# Tuning a minibinder against a putative DNA-binding transcriptional repressor

The binder covers a largely hydrophobic patch of helix and sheet on its target, a putative DNA-binding transcriptional repressor from Gammaproteobacteria. This 65-residue minibinder lays its first helix across the patch and pairs its third strand with an exposed target strand.

Target: MTRVEKTKKTTIYDLAELTGVSASAVSAILNGNWKKRRISAKLAEKVTRIAEEQGYAINRQASLLRSKKSNVIGMIVPKYDNRYFGSIAEKFEEMARARGLLPIITCTRRQPELEIEAARAMLSWQVDWVIATGATQPDKIAQMCQQAGVPTLNLDLPGNTGAVDHF

Starting binder: DREAEQLALMLEFIREVAGDDPDDFEFEVEEEPGSDYVEIRIPVNSRFRAQLYFSKELLEALEEQ

A model of the two together, with the target as the first chain:
């Protein structure tokens, strides 16, 4: 039996040795939970930089198994070329970035079937929550998400989407 | 517990979309008999409404405070 150095890939324990922090701290940093653990931004940046230099990739599926959340959040918008929806989508991405969340955004072009397909796709990615804005079927989206245990936010203008979609 | 964190993030997002000064809002809570969720309505301002959908378990936990 040949025993040769088998670890060619950098592990989380290798990163812990390189950075001088515990494996738990490295995991919290790479999963975006360092603020909750009172880990400094400077240390988080150091660990992240070293992980990138060593080719360590954060595995979203493995993170889901440990934390029971995907750290992915989803937004469904009817069109991008609209001042209101564009502004909301920009703020959504800014919020996600500030918290280490992966934002996924999709445009339905106000087509109800694309809206349902978007919700189904986001649920297949196990998103932590879904935002719909300007939705034509917000109650249907909410029902689909709640059946999957995914919290939902509907953000809309006063009135019915068909009646208040200004045009 | 994790759902409560998600609610807090959603509320923070609503405040950011409202443009800094959401009014004091009445939270309207609707519970449908036989359903597993509750709808919380927030009339954010004259341009936006927010509807949040969470489990009944979360609502009950918040009310025990």

Every structure here is computed, and every verdict on binding is a prediction from a modelled interface, not a measurement. Each candidate makes one or two swaps in the template, meaning the best design so far.

## 1. Y37W/Q51Y

Binder Y37, on the second strand, touches target Q146. Q51, on the third, hydrogen-bonds to target N154, both backbone to backbone and through a further bond. With Y37W/Q51Y, the binder is expected to bind more tightly, and this candidate becomes the template.

W37 extends its reach to target G149, V150 and P151, while Y51 keeps the backbone bond and leans on target D156. The broader indole may cover more nonpolar surface, but neither swap is tested alone.

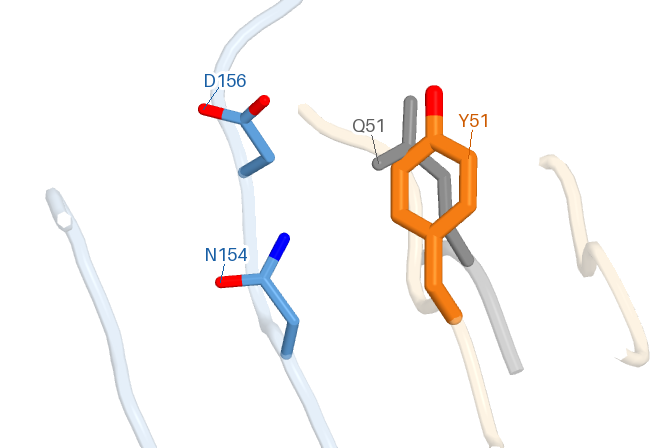
Q51Y beside target N154 and D156, with the old side chain gray, the new one orange and target residues blue. Only one of the repeated predictions is pictured each time, with dashes for its possible hydrogen bonds; the text counts only contacts that most of the models share.

## 2. A50L

Here A50L is examined, at a third-strand alanine that only grazes target L153, N154 and L155. Predicted binding is greatly diminished, and the template stays.

The variant cannot be placed reliably on the target. Leucine probably needs more room than the paired strands allow.

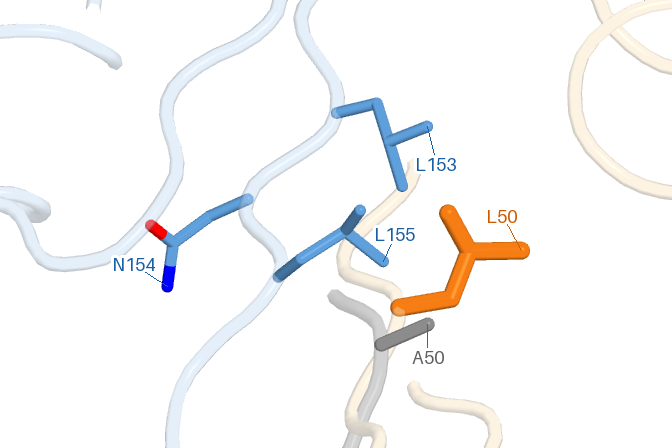
A50L overlaid on the template's pose, with target L153, N154 and L155.

## 3. A50Q

The same alanine, lightly contacting target L153 to L155, now becomes a flexible, polar glutamine. The A50Q variant is predicted to bind far less avidly than the template, which is retained.

Again, no trustworthy complex emerges. Since both a greasy and a polar replacement fare badly, size is the likely problem.

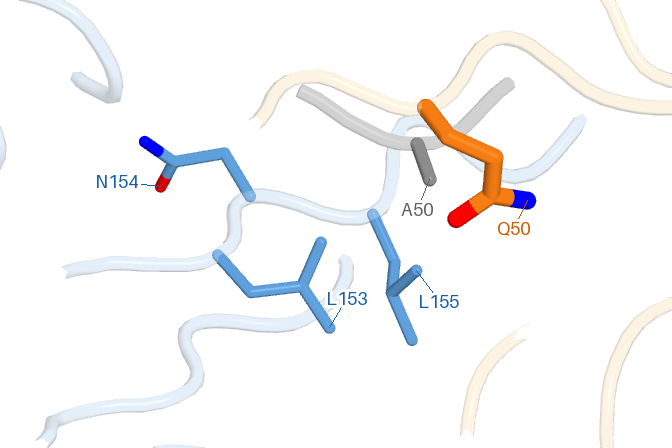
A50Q near target L153, N154 and L155.

## 4. Y53R

Binder Y53, on the third strand, rests against target A142 and shares a backbone hydrogen bond with target T152. Y53R is predicted to leave the binder better able to bind, and it is carried forward.

Arginine keeps both interactions, while the binder repositions and its F54 leaves target P151. These contacts do not explain the gain. A positive charge may suit nearby target D139, though no salt bridge appears.

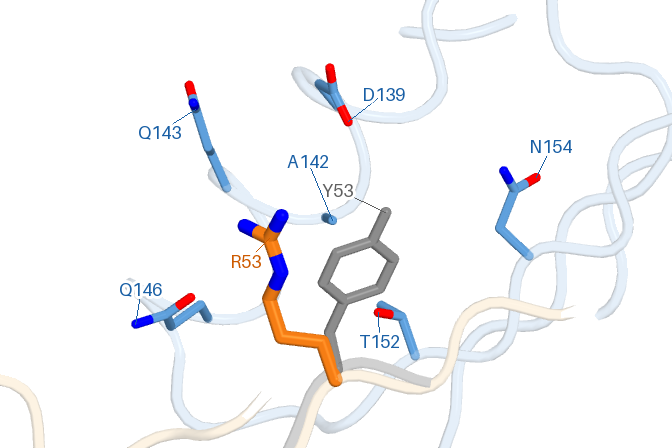
Y53R among target D139, A142, Q143, Q146, T152 and N154.

## 5. R47D

This swap reverses the charge of a binder loop residue that brushes target L157 and P158. With R47D, the binder is expected to bind about as tightly, so the template stands.

D47 remains marginal, now also skimming target D156. The binder moves, and its E12 loses touch with target M95. Charge probably matters little at so loose a contact.

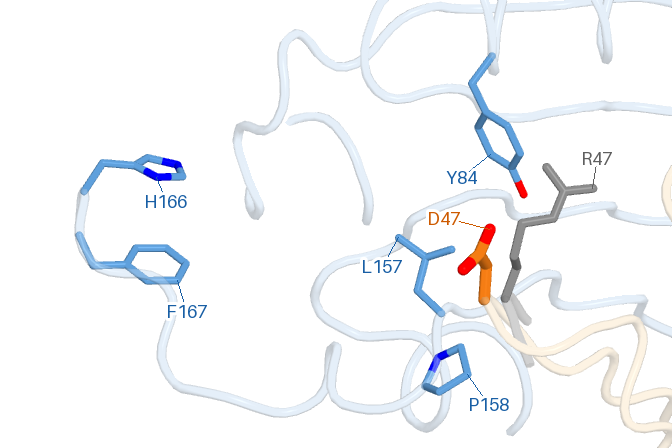
R47D with target Y84, L157, P158, H166 and F167.

## 6. E12D

Here E12D shortens a first-helix side chain that lies against target M95 and forms a salt bridge with target R99. Predicted binding is essentially unaffected, and E12 is kept.

In an adjusted pose, aspartate still pairs with R99 but no longer reaches M95. Either acid appears adequate here.

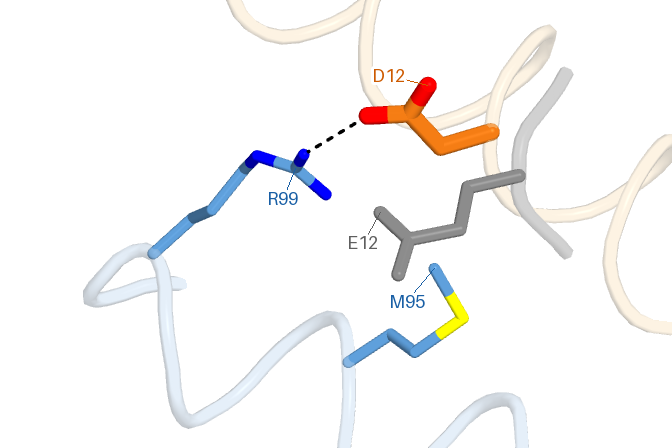
E12D next to target M95 and R99.

## 7. M10S

Binder M10 projects from the first helix into target I73, W129, I131 and L153. The M10S variant is predicted to bind much less avidly than the template and is dropped.

Its position on the target becomes uncertain. Small, polar serine presumably leaves empty a hydrophobic pocket that methionine's long, pliable chain fills.

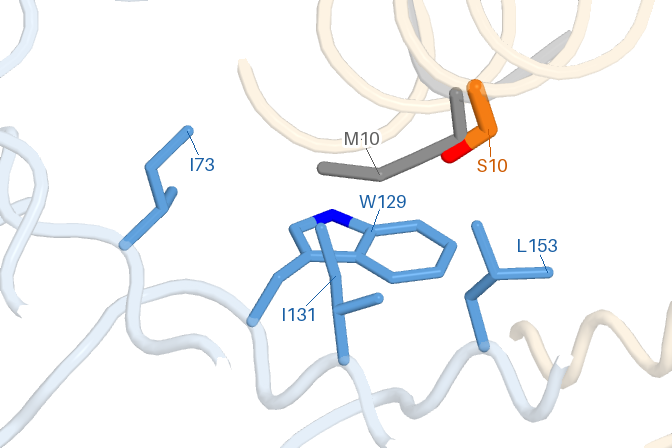
M10S overlaid on the template's pose, with target I73, W129, I131 and L153.

## 8. L52Y/F54W

Both swaps enlarge third-strand residues: L52 nestles against target W129 and L153, and F54 lightly meets target W129 and P151. L52Y/F54W is expected to leave the binder far less able to bind, so neither is adopted.

No dependable binding arrangement is found. The larger rings may crowd the area around W129, though either swap could be responsible.

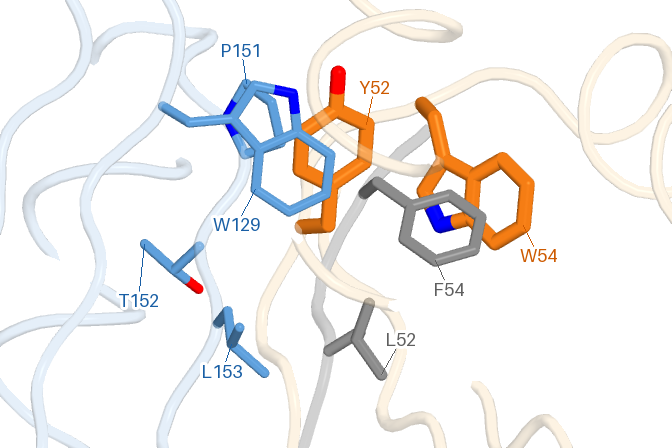
L52Y/F54W overlaid on the template's pose, with target W129, P151, T152 and L153.

## 9. S46N/Y51W

Binder S46, in a loop, just reaches target P158, while Y51 bonds to the backbone of target N154 and touches target D156. With S46N/Y51W, predicted binding is about as tight, and the template is unchanged.

The binder settles differently, leaving N46 without a lasting contact. W51 lies against target P138 and N154 and preserves the backbone bond, so the larger ring may simply trade one contact surface for another.

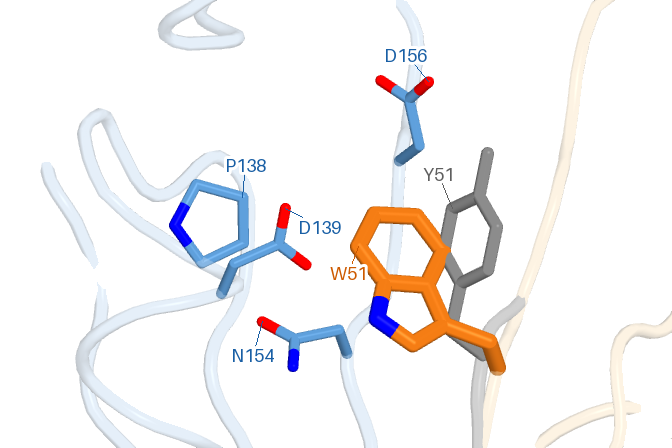
Y51W with target P138, D139, N154 and D156.

## 10. Y51E

Here Y51E puts an acid in place of the ring that touches target D156, at the position paired with target N154. Predicted binding is largely unaffected, and Y51 stays.

E51 approaches the like-charged target D139, and as the binder moves, its M10 loses target L153. The backbone bond survives, as with glutamine, tyrosine and tryptophan, suggesting that this position contributes mainly through its main chain.

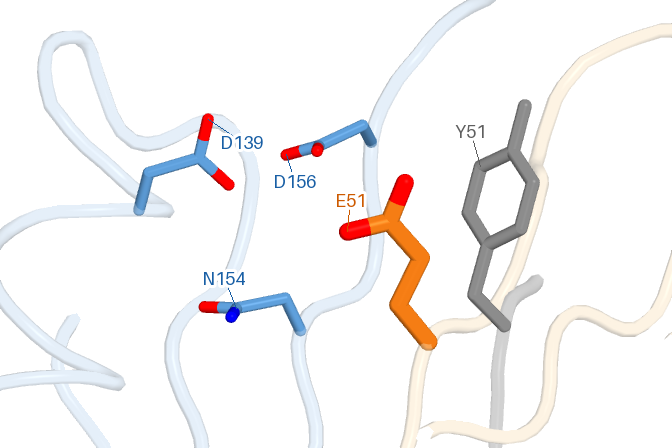
Y51E near target D139, N154 and D156.

## 11. L9F/I40V

Binder L9, on the first helix, contacts target M95 and R99; I40, on the second strand, has no consistent target partner. The L9F/I40V variant is predicted to bind more avidly than the template and replaces it.

F9 adds target F92, A96 and L101, while V40 stays clear of the target. Binder F13 exchanges target L153 for I131, and binder E39 comes near target D139. Fuller hydrophobic packing by F9 is a plausible cause, although an indirect effect of V40 cannot be excluded.

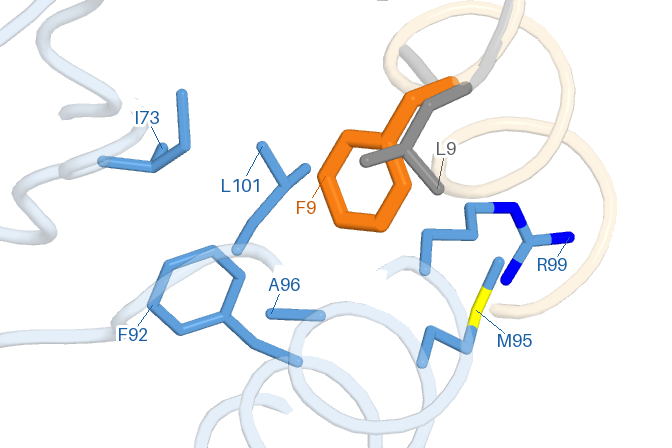
L9F among target I73, F92, M95, A96, R99 and L101.

## 12. F48M/L52R

On the binder's third strand, F48 touches target L157, and L52 sits against target W129 and L153. In the model, F48M/L52R is expected to leave the binder much less able to bind, and the template holds.

The complex is too uncertain to show contacts. Arginine may disrupt the close hydrophobic fit at position 52, but losing the F48 ring could also contribute.

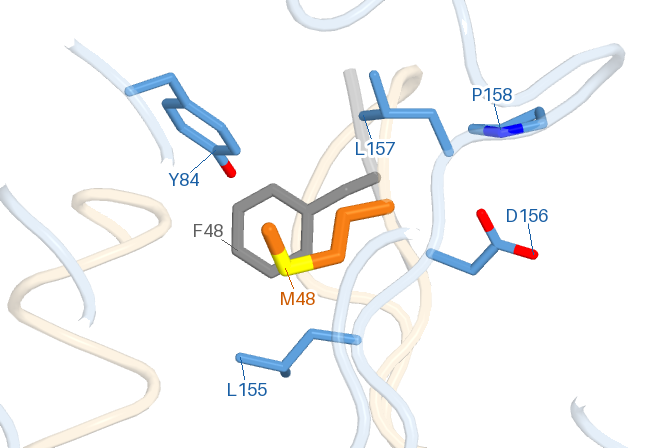
F48M overlaid on the template's pose, with target Y84 and L155 through P158.

## 13. F9Y/E16R

In the first helix, F9 contacts target F92, M95, A96, R99 and L101, and E16 rests on target M95. With F9Y/E16R, the binder is expected to bind roughly as tightly, so neither swap is kept.

Y9 retains the ring's partners, adds target I73 and hydrogen-bonds to the backbone of F92. R16 still touches M95. Binder R2 gains a hydrogen bond to target N71, but E12 loses its salt bridge to target R99, so gains and losses may cancel.

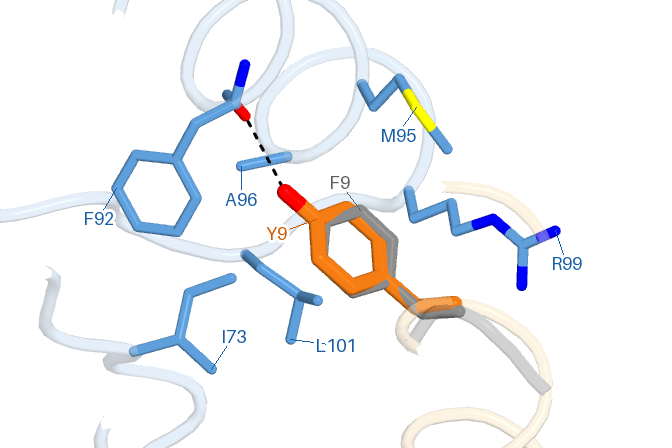
F9Y with target I73, F92, M95, A96, R99 and L101.

## 14. E39Y

Here E39Y removes a negative charge on the binder's second strand, close to the equally negative target D139. Predicted binding is sharply diminished, and E39 remains.

Y39 finds no stable target partner. Farther away, binder E3 loses its salt bridge with target K69, Q6 redirects its hydrogen bond to the backbone of target D128, and F9 gains target I73 and W129. These changes do not clearly explain so large a drop.

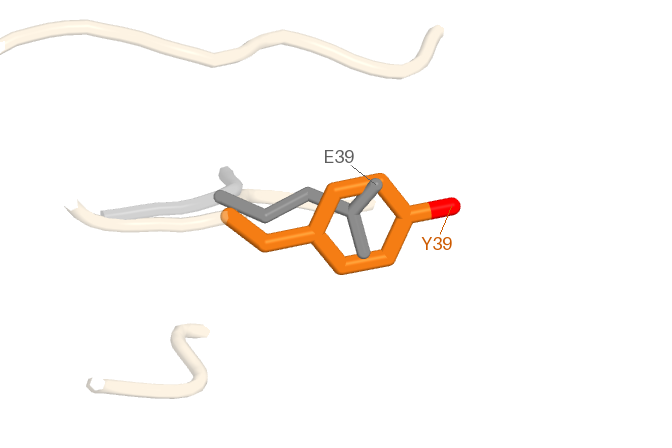
E39Y, with no target residue close enough to be drawn.

## 15. R2W/E32D

Binder R2, at the start of the first helix, touches target K69, and loop residue E32 grazes target Q146. The R2W/E32D variant is predicted to bind about as well as the template, which stays in place.

W2 contacts target K69 and D128, and D32 hydrogen-bonds to Q146. Binder F13 regains target L153, but the salt bridge from binder E3 to K69 disappears. These peripheral changes seem to balance.

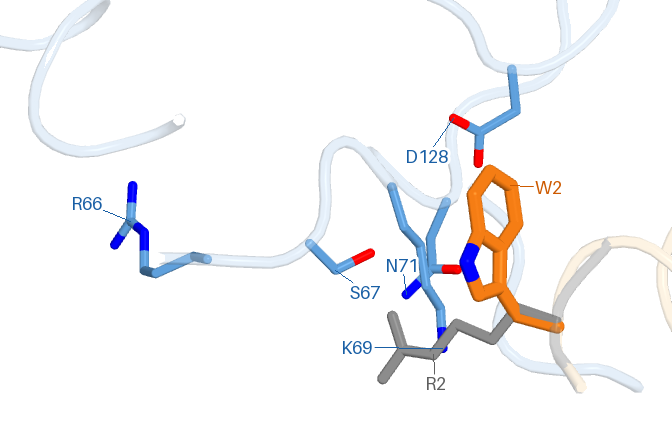
R2W near target R66, S67, K69, N71 and D128.

## 16. S35E/L52Q

Binder S35, in a loop, makes only slight contact with target Q146, while L52 fits against target W129 and L153. S35E/L52Q is expected to leave the binder far less able to bind, and it is set aside.

No credible placement results. Every candidate replacing L52 fares badly, suggesting a need for leucine's shape and hydrophobicity, though each also carries another swap.

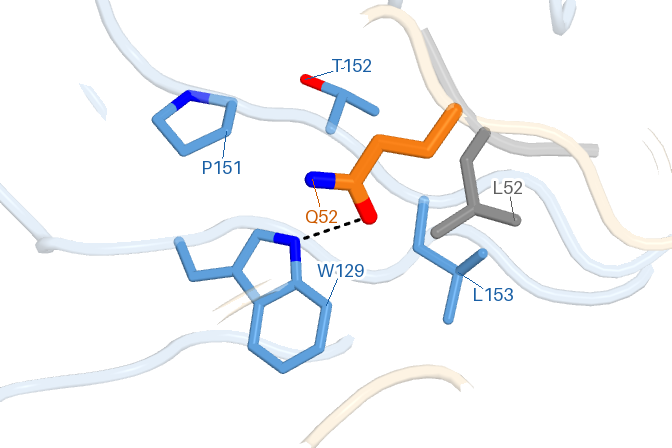
L52Q overlaid on the template's pose, with target W129, P151, T152 and L153.

## What this target wants

The best design is candidate 11, carrying L9F/Y37W/I40V/Q51Y/Y53R. It is predicted to bind far better than the starting binder, with a confidently modelled interface.

Final binder: DREAEQLAFMLEFIREVAGDDPDDFEFEVEEEPGSDWVEVRIPVNSRFRAYLRFSKELLEALEEQ

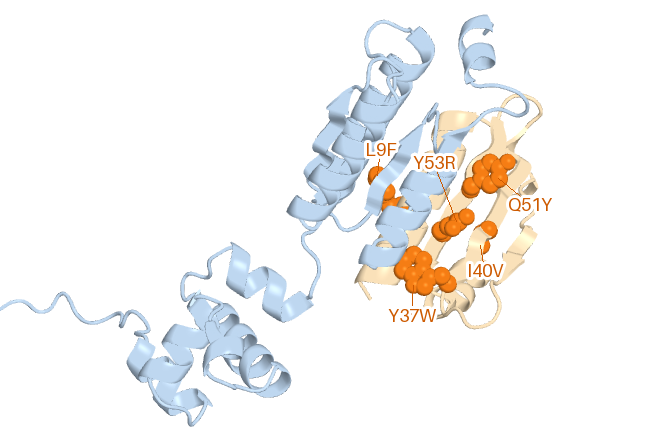
The final complex, with the target pale blue, the binder pale orange and side chains that differ from the start as orange spheres.

The predictions favor a hydrophobic face on the binder's first helix: an aromatic ring at 9 near target F92 and L101, and a long nonpolar side chain at 10 against target W129 and I131. Binder F13, I14 and V17 complete this face but are never varied. At its rim, either acid at binder position 12 can pair with target R99.

Along the third strand, binder positions 49, 51 and 53 make backbone bonds to target D156, N154 and T152. The models favor a small alanine at 50, leucine at 52 and arginine over tyrosine at 53. Tryptophan at 37, covering target G149 to P151, belongs to an improved pair of swaps. Binder positions 47 and 51 tolerate quite different side chains.

The predictions argue against enlarging position 50, making 10 small and polar, or putting bulky or polar residues at 52. They also favor keeping E39 over tyrosine, despite its apparent charge repulsion.